Engineer: The target is a bacterial YheU family protein: MIVEVPHRRLAAETLQKLIEEFVTRDGTDYGEQEASLERKVEDVRRQLERGEAVVLFDSESGSTHVSPKARGATGAGGGE
The starting antibody Fv, with heavy (HC) and light (LC) chains each numbered sequentially, is: VH: DVQLVESGGGLVQPGGSLRLSCTVSGITISNYIMTWVRQAPGKGLEYIGYILPNGIEFYADSVKGRFTISKDTSKNTVYLQMNSLRAEDTAVYYCARQDLKIGALDLWGQGTLVTVSS VL: DIQMTQSPSTLSASVGDRVTITCQSSQNIGGNNTLSWYQQKPGKAPKLLIYWASKLQSGVPSRFSGSGSGTEFTLTISSLQPDDFATYYCAGSRFPIDITFGQGTKLEIK

Predicted structure:
């Protein structure tokens, strides 16, 4: 089972670590020069604040990770 | 067969610290979301934090930065470290299991009383 | 954060009565969100009665039932028994994990 967890309730250092893991995994090194990790982390923080990204917990694998939010799947009924 | 037993409550001065334990038998806590809920005297229930199976911790704003949840899977025990205690932290503290499939707190301990007073 | 408001705050009733307690959420509870009901007696821990708004927890007497969807939910006791005088809490979640309790409804003997 995959569930969203509220990023605002995480300890600051834990959230930072999760964001850094997301930033360094795939989409940040490919085609990039020495762009600041700090800038990419800040972009993800804004995405989380705006609801464009979420933190997910997968109960089967035990993983917790940042993910882009799926658009339209639940937003048609719920807003926000 | 499943039991959750809180301990470590007592009287503590404002600004002090206290560590609560929740010892679990009958299930392995590493497979579940373990939760702390408190209840001030004569008041309702307050969900204050939880720890995921993978060890990641979440906190309510009222305790964030002052309380730390941890677990020791070898002892099948969950801890609540409470620092910088205030009078408003006076409550019975319960540990509970959250069953992710049903989204509810289906097992509860008996609670332990924490009193923060001069 | 989602807010849960129960009514009434206190309810007086007699053995044999049908009683209904209501719970209103500030946001829609649907999809991955959950609504549950708990019973608490003085000096005791809460006990889960109902989950997913309407599903009876194992070992809970069938006189308890839950209904509702969206923002309005009810707990009903069809024929009140002496053991049912207690405080009742609803709890709702916008995230399946992150639970908010209502303020409680105390059910007293008339």
């Amino acid at each position: 089972m995959i569930v969203e967890v509220p990023h605002r309730r995480l300890a600051a250092e834990t959230l930072q670590k999760l964001i850094e893991e997301f930033v360094t995994r795939d989409g940040t090194d490919y085609g990039e020069q020495e762009a600041s990790l700090e800038r990419k982390v800040e972009d993800v923080r804004r995405q989380l604040e705006r609801g464009e990204a979420v933190v997910l917990f997968d109960s089967e694998s035990g993983s917790t990770h940042v993910s882009p939010k799926a658009r339209g799947a639940t937003g048609a009924g719920g807003g926000e | 067969d499943v039991q959750l037993v809180e301990s470590g409550g007592g009287l503590v001065q404002p600004g002090g610290s206290l560590r609560l334990s929740c010892t679990v038998s009958g299930i392995t806590i590493s497979n579940y979301i373990m939760t702390w809920v408190r209840q001030a005297p004569g008041k309702g229930l307050e969900y204050i934090g939880y720890i995921l199976p993978n060890g990641i911790e979440f906190y309510a704003d009222s305790v964030k930065g002052r309380f730390t949840i941890s677990k020791d899977t070898s002892k099948n025990t969950v801890y609540l470290q409470m620092n910088s205690l205030r009078a408003e932290d006076t409550a019975v503290y319960y540990c509970a299991r959250q069953d992710l499939k049903i989204g509810a707190l289906d097992l509860w301990g008996q609670g332990t009383l924490v009193t923060v007073s001069s | 954060d989602i807010q849960m408001t129960q009514s009434p705050s206190t309810l007086s009733a007699s053995v044999g009565d049908r009683v209904t307690i209501t719970c209103q959420s500030s946001q829609n509870i649907g999809g991955n969100n959950t609504l549950s009901w708990y019973q608490q007696k003085p000096g005791k821990a809460p006990k889960l009665l109902i989950y997913w708004a309407s599903k009876l927890q194992s070992g809970v007497p069938s006189r308890f039932s839950g209904s509702g969807s969206g923002t309005e939910f009810t707990l009903t006791i069809s024929s009140l028994q002496p053991d049912d005088f207690a405080t009742y809490y609803c709890a709702g979640s916008r995230f399946p994990i992150d639970i908010t309790f209502g303020q409680g409804t105390k059910l007293e003997i008339k």

Analyst: All structures and binding effects here come from prediction, so they are presumably reasonable guesses, not measurements.

Engineer: HC Ile102, in CDR-H3, has no steady contact with the target. With HC Ile102Leu, is predicted binding tightened or loosened?

Analyst: Seemingly neither. Leucine makes no steady contact either, so exchanging these similar hydrophobic residues probably leaves the interface undisturbed. The starting design remains the parent.

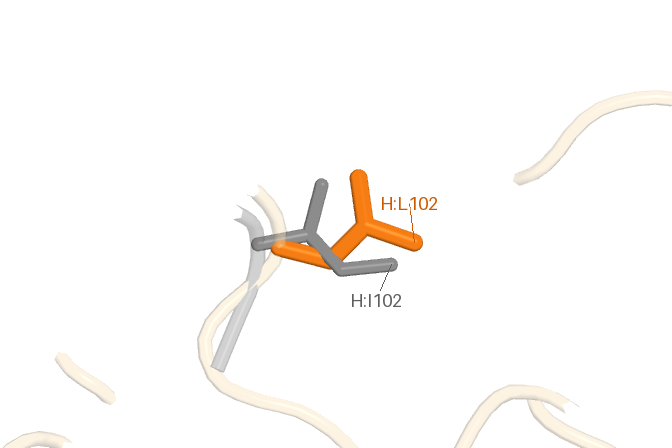
HC Ile102Leu, with no target residue near enough to draw; close-ups show old side chains in gray, new ones in orange and target residues in blue. Each close-up shows one of several predicted models, with close polar atoms joined by dashes; the text follows the consensus of the predictions, so the two can differ.

Engineer: HC Tyr50, in CDR-H2, only grazes target Pro6. How does HC Tyr50Leu compare with the parent?

Analyst: It is predicted to bind worse and is dropped. Leucine has no steady contact, and the pose shifts. New packing appears on target Val3, Ser59 and Gly62, but HC Phe58 leaves target Pro6, and backbone hydrogen bonds to target Gly62 and Arg9 disappear. The ring may help position its neighbours.

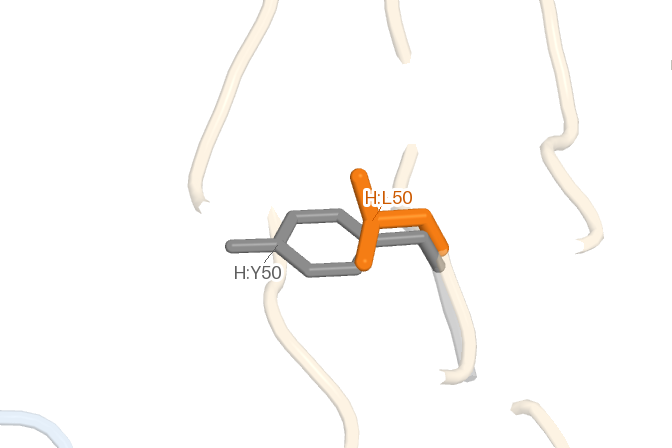
HC Tyr50Leu, with the old binder laid onto the new pose and no target residue near enough to draw.

Engineer: LC Asp98, in CDR-L3, packs against target Pro6 and Arg9 and forms a salt bridge with that arginine. Would you class LC Asp98Ile as affinity-enhancing, affinity-reducing or neutral?

Analyst: Strongly affinity-reducing in the prediction, with no reliable pose. Isoleucine cannot pair with a positive charge, so losing the salt bridge is the likely cause. Aspartate stays.

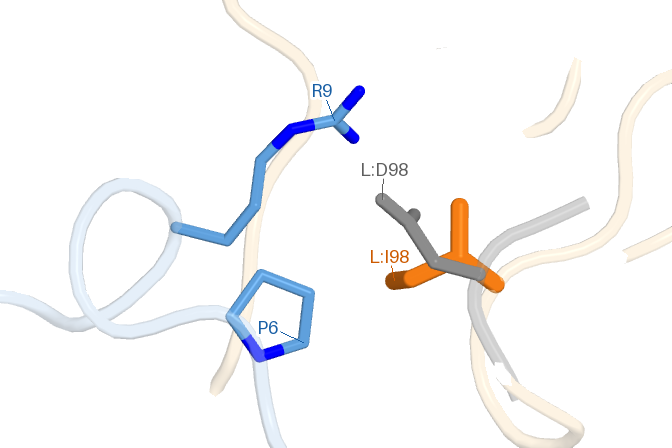
LC Asp98Ile with target Pro6 and Arg9.

Engineer: HC Phe58 packs on target Val5, Pro6, Arg9 and Leu10, HC Tyr59 hydrogen-bonds backbone to backbone with target Arg9, and HC Leu100 touches target Met1 and Val3. Does HC Phe58Arg/Tyr59Arg/Leu100His tighten or loosen binding?

Analyst: It loosens it greatly, by the look of the prediction, and no dependable pose emerges. Added positive charge near target Arg9 and lost hydrophobic packing could both contribute. None of the changes is kept.

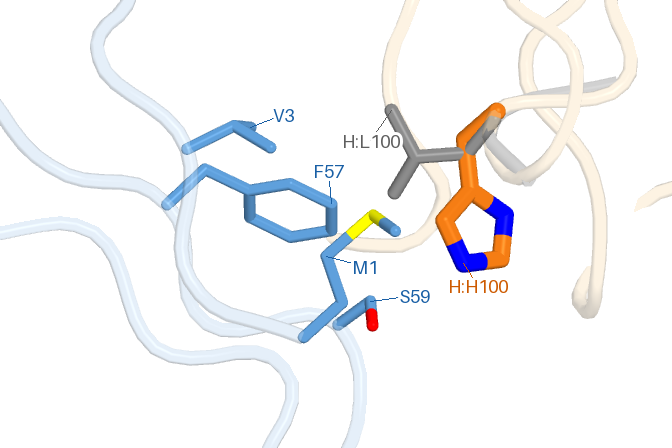
HC Leu100His, laid onto the parent's pose, with target Met1, Val3, Phe57 and Ser59.

Engineer: LC Arg94, in CDR-L3, makes no lasting target contact. How does LC Arg94Asp compare with the parent?

Analyst: It is expected to bind comparably. Aspartate finds no partner either, which probably explains why reversing the charge matters so little. The parent is unchanged.

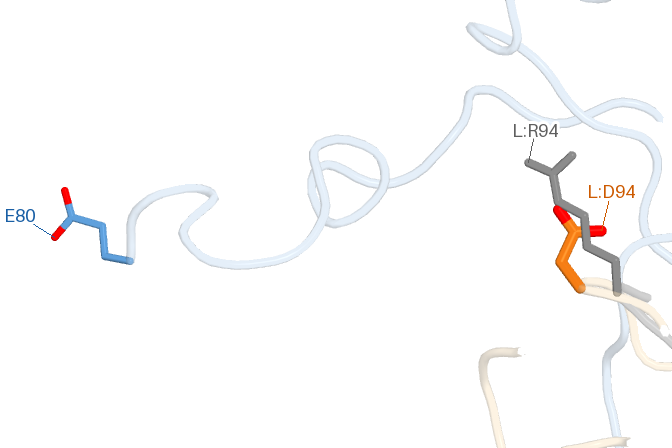
LC Arg94Asp with target Glu80.

Engineer: HC Phe58, in CDR-H2, lies against target Val5, Pro6, Arg9 and Leu10. How would you classify HC Phe58Leu?

Analyst: As affinity-enhancing in the prediction, and it becomes the parent. Leucine keeps target Val5, Arg9 and Leu10, though it gives up Pro6. A smaller side chain that is still hydrophobic may fit this patch more comfortably than a rigid ring.

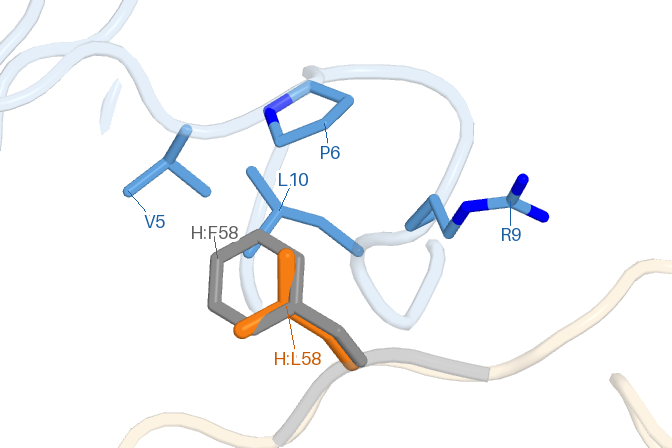
HC Phe58Leu with target Val5, Pro6, Arg9 and Leu10.

Engineer: In this parent, HC Ile56 of CDR-H2 rests on target Thr14 and Thr64. With HC Ile56Val, is binding tighter or looser?

Analyst: Looser, going by the prediction, so isoleucine stays. Valine is shorter by a methyl group but touches the same threonines, so the contacts do not explain the loss.

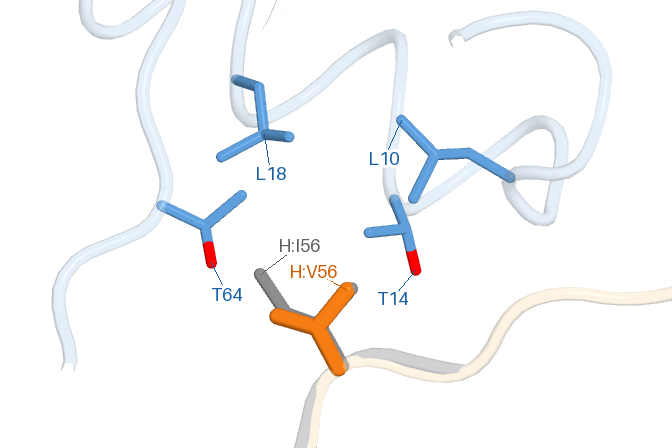
HC Ile56Val with target Leu10, Thr14, Leu18 and Thr64.

Engineer: Now combine HC Ile56Val/Asp99Ser with LC Ile97Leu. HC Ile56 touches those threonines, HC Asp99 has no steady contact, and LC Ile97 packs on target Val5. How does this mutant compare?

Analyst: It is predicted to bind far worse and is discarded. HC Val56 keeps only target Thr64, LC Leu97 just brushes target Val3 and Val5, and HC Ser99 has no steady contact, though HC Tyr59 gains target Ala11. Looser packing or an altered CDR-H3 shape could be responsible.

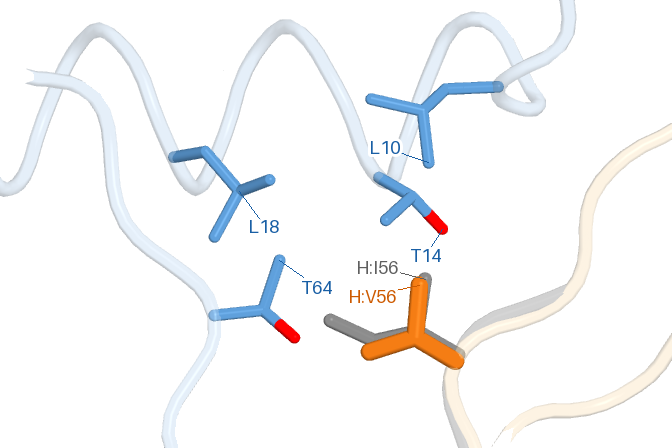
HC Ile56Val with target Leu10, Thr14, Leu18 and Thr64.

Engineer: HC Pro53 packs on target Phe57, HC Ile56 on target Thr14 and Thr64, and HC Tyr59 bonds to the backbone of target Arg9. Is HC Pro53Tyr/Ile56Phe/Tyr59Trp enhancing, reducing or neutral?

Analyst: Predicted affinity is reduced, so the parent stands. The old contacts survive, while HC Tyr53 adds target Ser59 and HC Phe56 adds target Leu18. The contacts do not account for the decline, though extra bulk or losing proline's rigidity might strain CDR-H2.

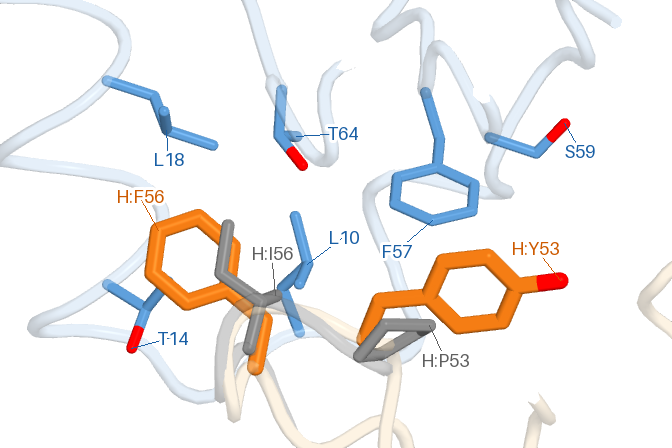
HC Ile56Phe and Pro53Tyr with target Leu10, Thr14, Leu18, Phe57, Ser59 and Thr64.

Engineer: LC Asp98 touches target Pro6 and pairs with target Arg9. Does LC Asp98Glu tighten or loosen binding?

Analyst: The prediction points to loosening, and the change is dropped. Both the packing and the salt bridge remain. The longer side chain may place its charge less comfortably here, but the contacts reveal no clear cause.

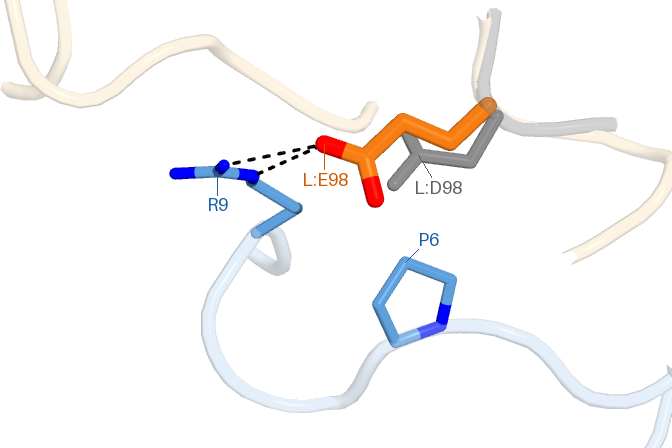
LC Asp98Glu with target Pro6 and Arg9.

Engineer: HC Leu52 touches target Phe57, HC Leu58 covers target Val5, Arg9 and Leu10, and LC Ile97 meets target Val5. How does HC Leu52Val/Leu58Gly with LC Ile97Thr compare with the parent?

Analyst: It is expected to bind far worse, with no trustworthy pose, and is set aside. Each change removes hydrophobic surface, and glycine removes a whole side chain, so the interface is probably underfilled.

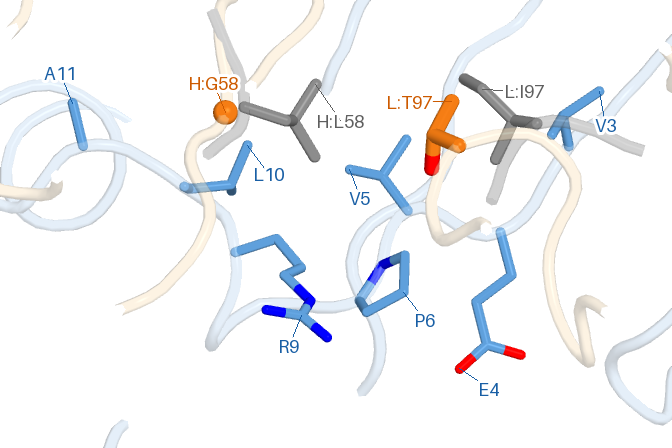
HC Leu58Gly and LC Ile97Thr with the target stretch from Val3 to Pro6 and from Arg9 to Ala11.

Engineer: HC Ile102 and LC Gly30, in CDR-L1, have no steady target contacts, while LC Ile97 packs on target Val5. How would you classify HC Ile102Leu with LC Gly30Tyr/Ile97Leu?

Analyst: As affinity-enhancing, by prediction, and all three changes enter the parent. LC Leu97 now reaches target Val3 as well as Val5, while the other new residues make no steady contact. That packing may help, but the same leucine appeared in a much poorer mutant, so it cannot take the credit alone.

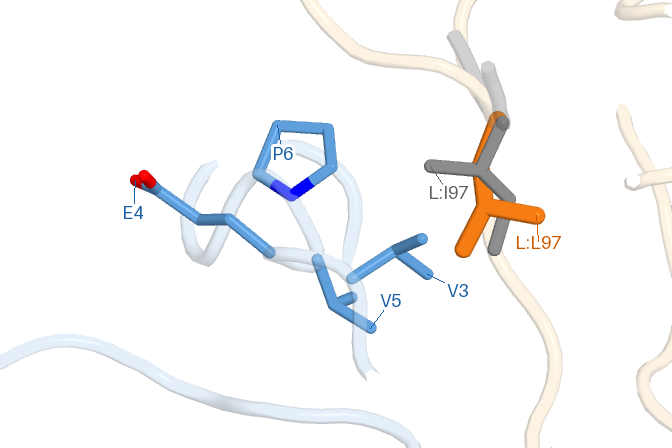
LC Ile97Leu with target Val3, Glu4, Val5 and Pro6.

Engineer: HC Asn54, in CDR-H2, packs on target Gly62 and hydrogen-bonds to its backbone and to target Thr64. With HC Asn54Ser, is binding tightened or loosened?

Analyst: Loosened, as modelled, so asparagine stays. Serine keeps the bond to target Thr64 but loses Gly62 entirely. Its short hydroxyl side chain probably cannot span both sites as the amide does.

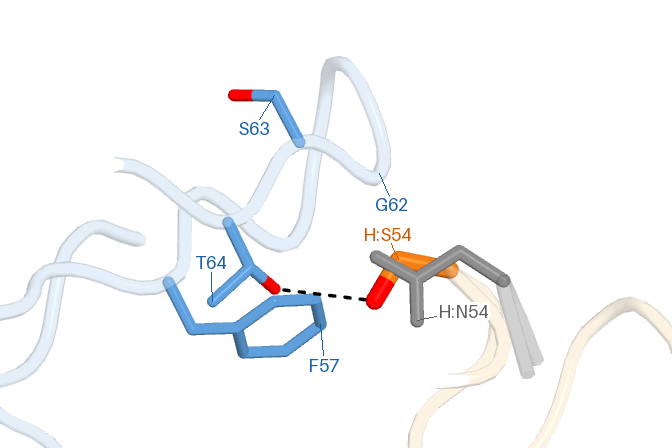
HC Asn54Ser with target Phe57, Gly62, Ser63 and Thr64.

Engineer: HC Pro53 meets target Phe57, HC Leu58 meets target Val5, Arg9 and Leu10, and LC Phe95 lies on target Glu4 and Pro6. How does HC Pro53Glu/Leu58Tyr with LC Phe95Trp compare?

Analyst: Predicted binding is far worse than the parent's, and no convincing pose is found. A charge beside target Phe57 or crowding by the larger rings could be at fault. Nothing carries forward.

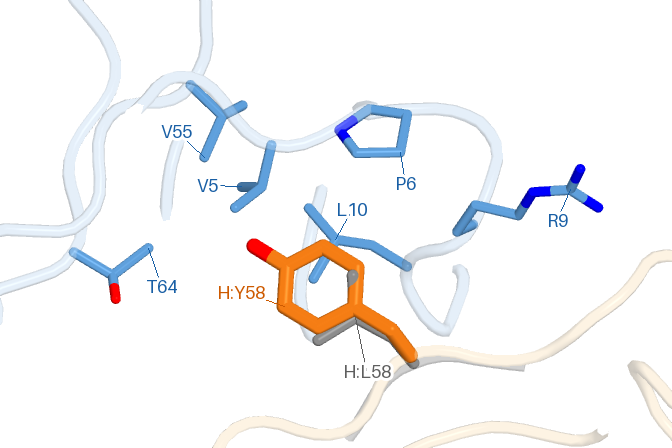
HC Leu58Tyr with target Val5, Pro6, Arg9, Leu10, Val55 and Thr64.

Engineer: HC Ile56 touches target Thr14 and Thr64, HC Leu100 target Met1 and Val3, and LC Phe95 target Glu4 and Pro6. Which class fits HC Ile56His/Leu100Tyr with LC Phe95Arg?

Analyst: Strongly affinity-reducing, according to the prediction, which cannot place the binder reliably. Each change makes a hydrophobic contact residue more polar, plausibly spoiling the packing. The parent is retained.

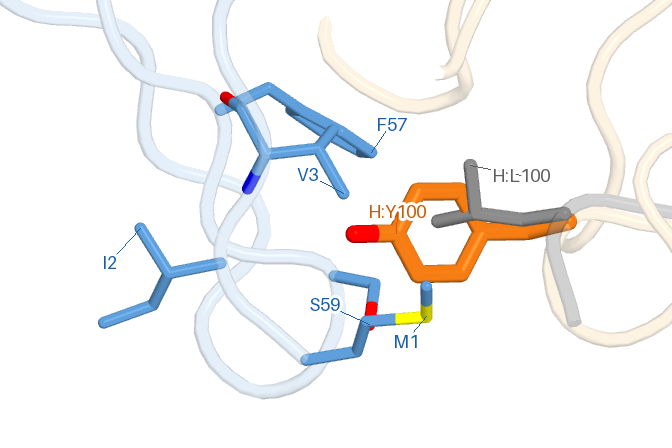
HC Leu100Tyr, laid onto the parent's pose, with target Met1, Ile2, Val3, Phe57 and Ser59.

Engineer: HC Tyr50 skims target Pro6, HC Tyr59 bonds to the backbone of target Arg9, and LC Asp98 packs on both and pairs with the arginine. Does HC Tyr50His/Tyr59Phe with LC Asp98Glu tighten or loosen binding?

Analyst: Seemingly neither in the prediction, so the parent stays. HC His50 has no steady contact, and HC Phe59 keeps the backbone bond, which needs no particular side chain. LC Glu98 retains the salt bridge and target Pro6 but stops packing on Arg9. Glutamate was unfavorable alone, so its effect may depend on the surrounding residues.

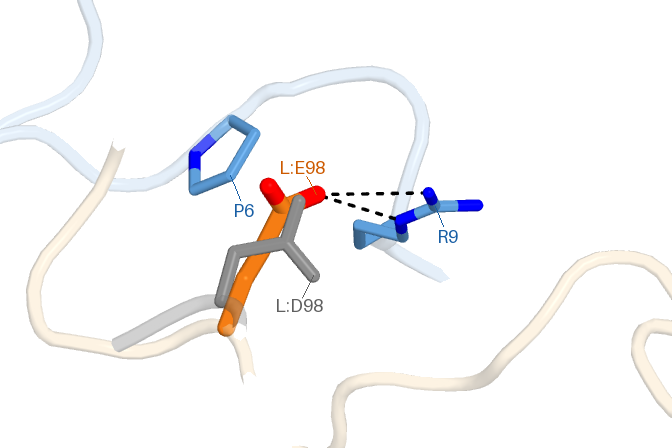
LC Asp98Glu with target Pro6 and Arg9.

Engineer: HC Thr28 and Ile33, in CDR-H1, lack steady target contacts, and HC Ile56 rests on target Thr14 and Thr64. How does HC Thr28Ser/Ile33Val/Ile56Val compare with the parent?

Analyst: It is predicted to bind better and becomes the parent. The CDR-H1 residues still make no steady contact, and HC Val56 keeps only target Thr64. LC Phe95 gains target Val5, while LC Leu97 loses target Val3. The valine at HC 56 hurt on its own earlier, so these smaller residues may work through a collective adjustment that the contacts do not explain.

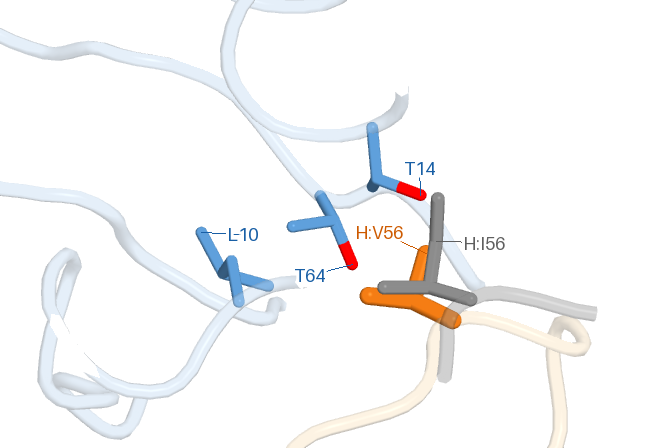
HC Ile56Val with target Leu10, Thr14 and Thr64.

Engineer: HC Leu52 packs on target Phe57, HC Leu58 now on target Val5, Pro6, Arg9 and Leu10, and LC Pro96 on target Val3. Is HC Leu52Asn/Leu58Val with LC Pro96Leu enhancing, reducing or neutral?

Analyst: Sharply reducing for predicted affinity, with no credible pose, so it is dropped. A polar amide against target Phe57, shorter reach at HC 58 and a less constrained CDR-L3 are all possible causes.

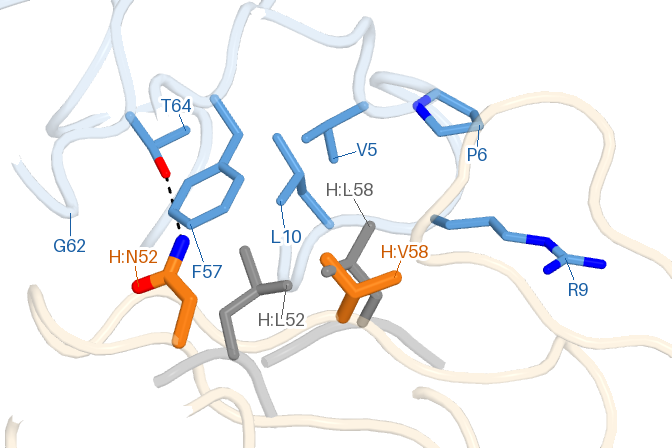
HC Leu58Val and Leu52Asn with target Val5, Pro6, Arg9, Leu10, Phe57, Gly62 and Thr64.

Engineer: Which design comes out best overall?

Analyst: The one carrying HC Thr28Ser/Ile33Val/Ile56Val/Phe58Leu/Ile102Leu and LC Gly30Tyr/Ile97Leu. It is predicted to bind far better than the start, with moderate confidence in its interface. Its sequence is: VH: DVQLVESGGGLVQPGGSLRLSCTVSGISISNYVMTWVRQAPGKGLEYIGYILPNGVELYADSVKGRFTISKDTSKNTVYLQMNSLRAEDTAVYYCARQDLKLGALDLWGQGTLVTVSS VL: DIQMTQSPSTLSASVGDRVTITCQSSQNIYGNNTLSWYQQKPGKAPKLLIYWASKLQSGVPSRFSGSGSGTEFTLTISSLQPDDFATYYCAGSRFPLDITFGQGTKLEIK

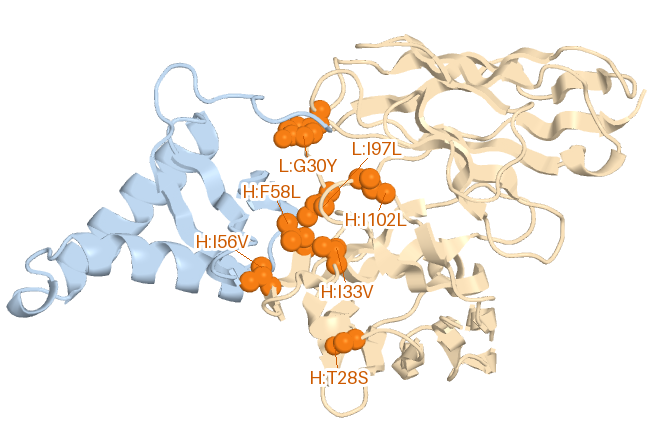
The final complex, with the target pale blue, the binder pale orange and side chains that differ from the start as orange spheres.

Engineer: What does this target want from a binder?

Analyst: The predictions favor hydrophobic cover for its N-terminal stretch. HC Leu58 sits on target Val5, Pro6, Arg9 and Leu10, and is the only retained change that helps in isolation. LC Phe95, LC Pro96 and HC Leu100 cover target Val3 through Pro6. Nearby, HC Leu52, Pro53 and Leu100 pack on target Phe57, and HC Val56 on target Thr64. LC Tyr30 and Trp52 also touch the target's glycine-rich tail in the final model, though their contribution is not isolated.

The favored polar partners are an acid at LC 98, preferably aspartate, for target Arg9, and asparagine at HC 54 for target Gly62 and Thr64. LC Asp1 and HC Asp61 also pair with target Arg9, while the HC Tyr59 backbone and HC Lys64 hydrogen-bond to the target backbone from Arg8 to Leu10.

The predictions argue against removing the charge at LC 98, shortening HC Asn54 or putting leucine at HC 50. They also disfavor combinations that make the hydrophobic contacts polar, much bulkier or much smaller, though those mutants do not single out a culprit.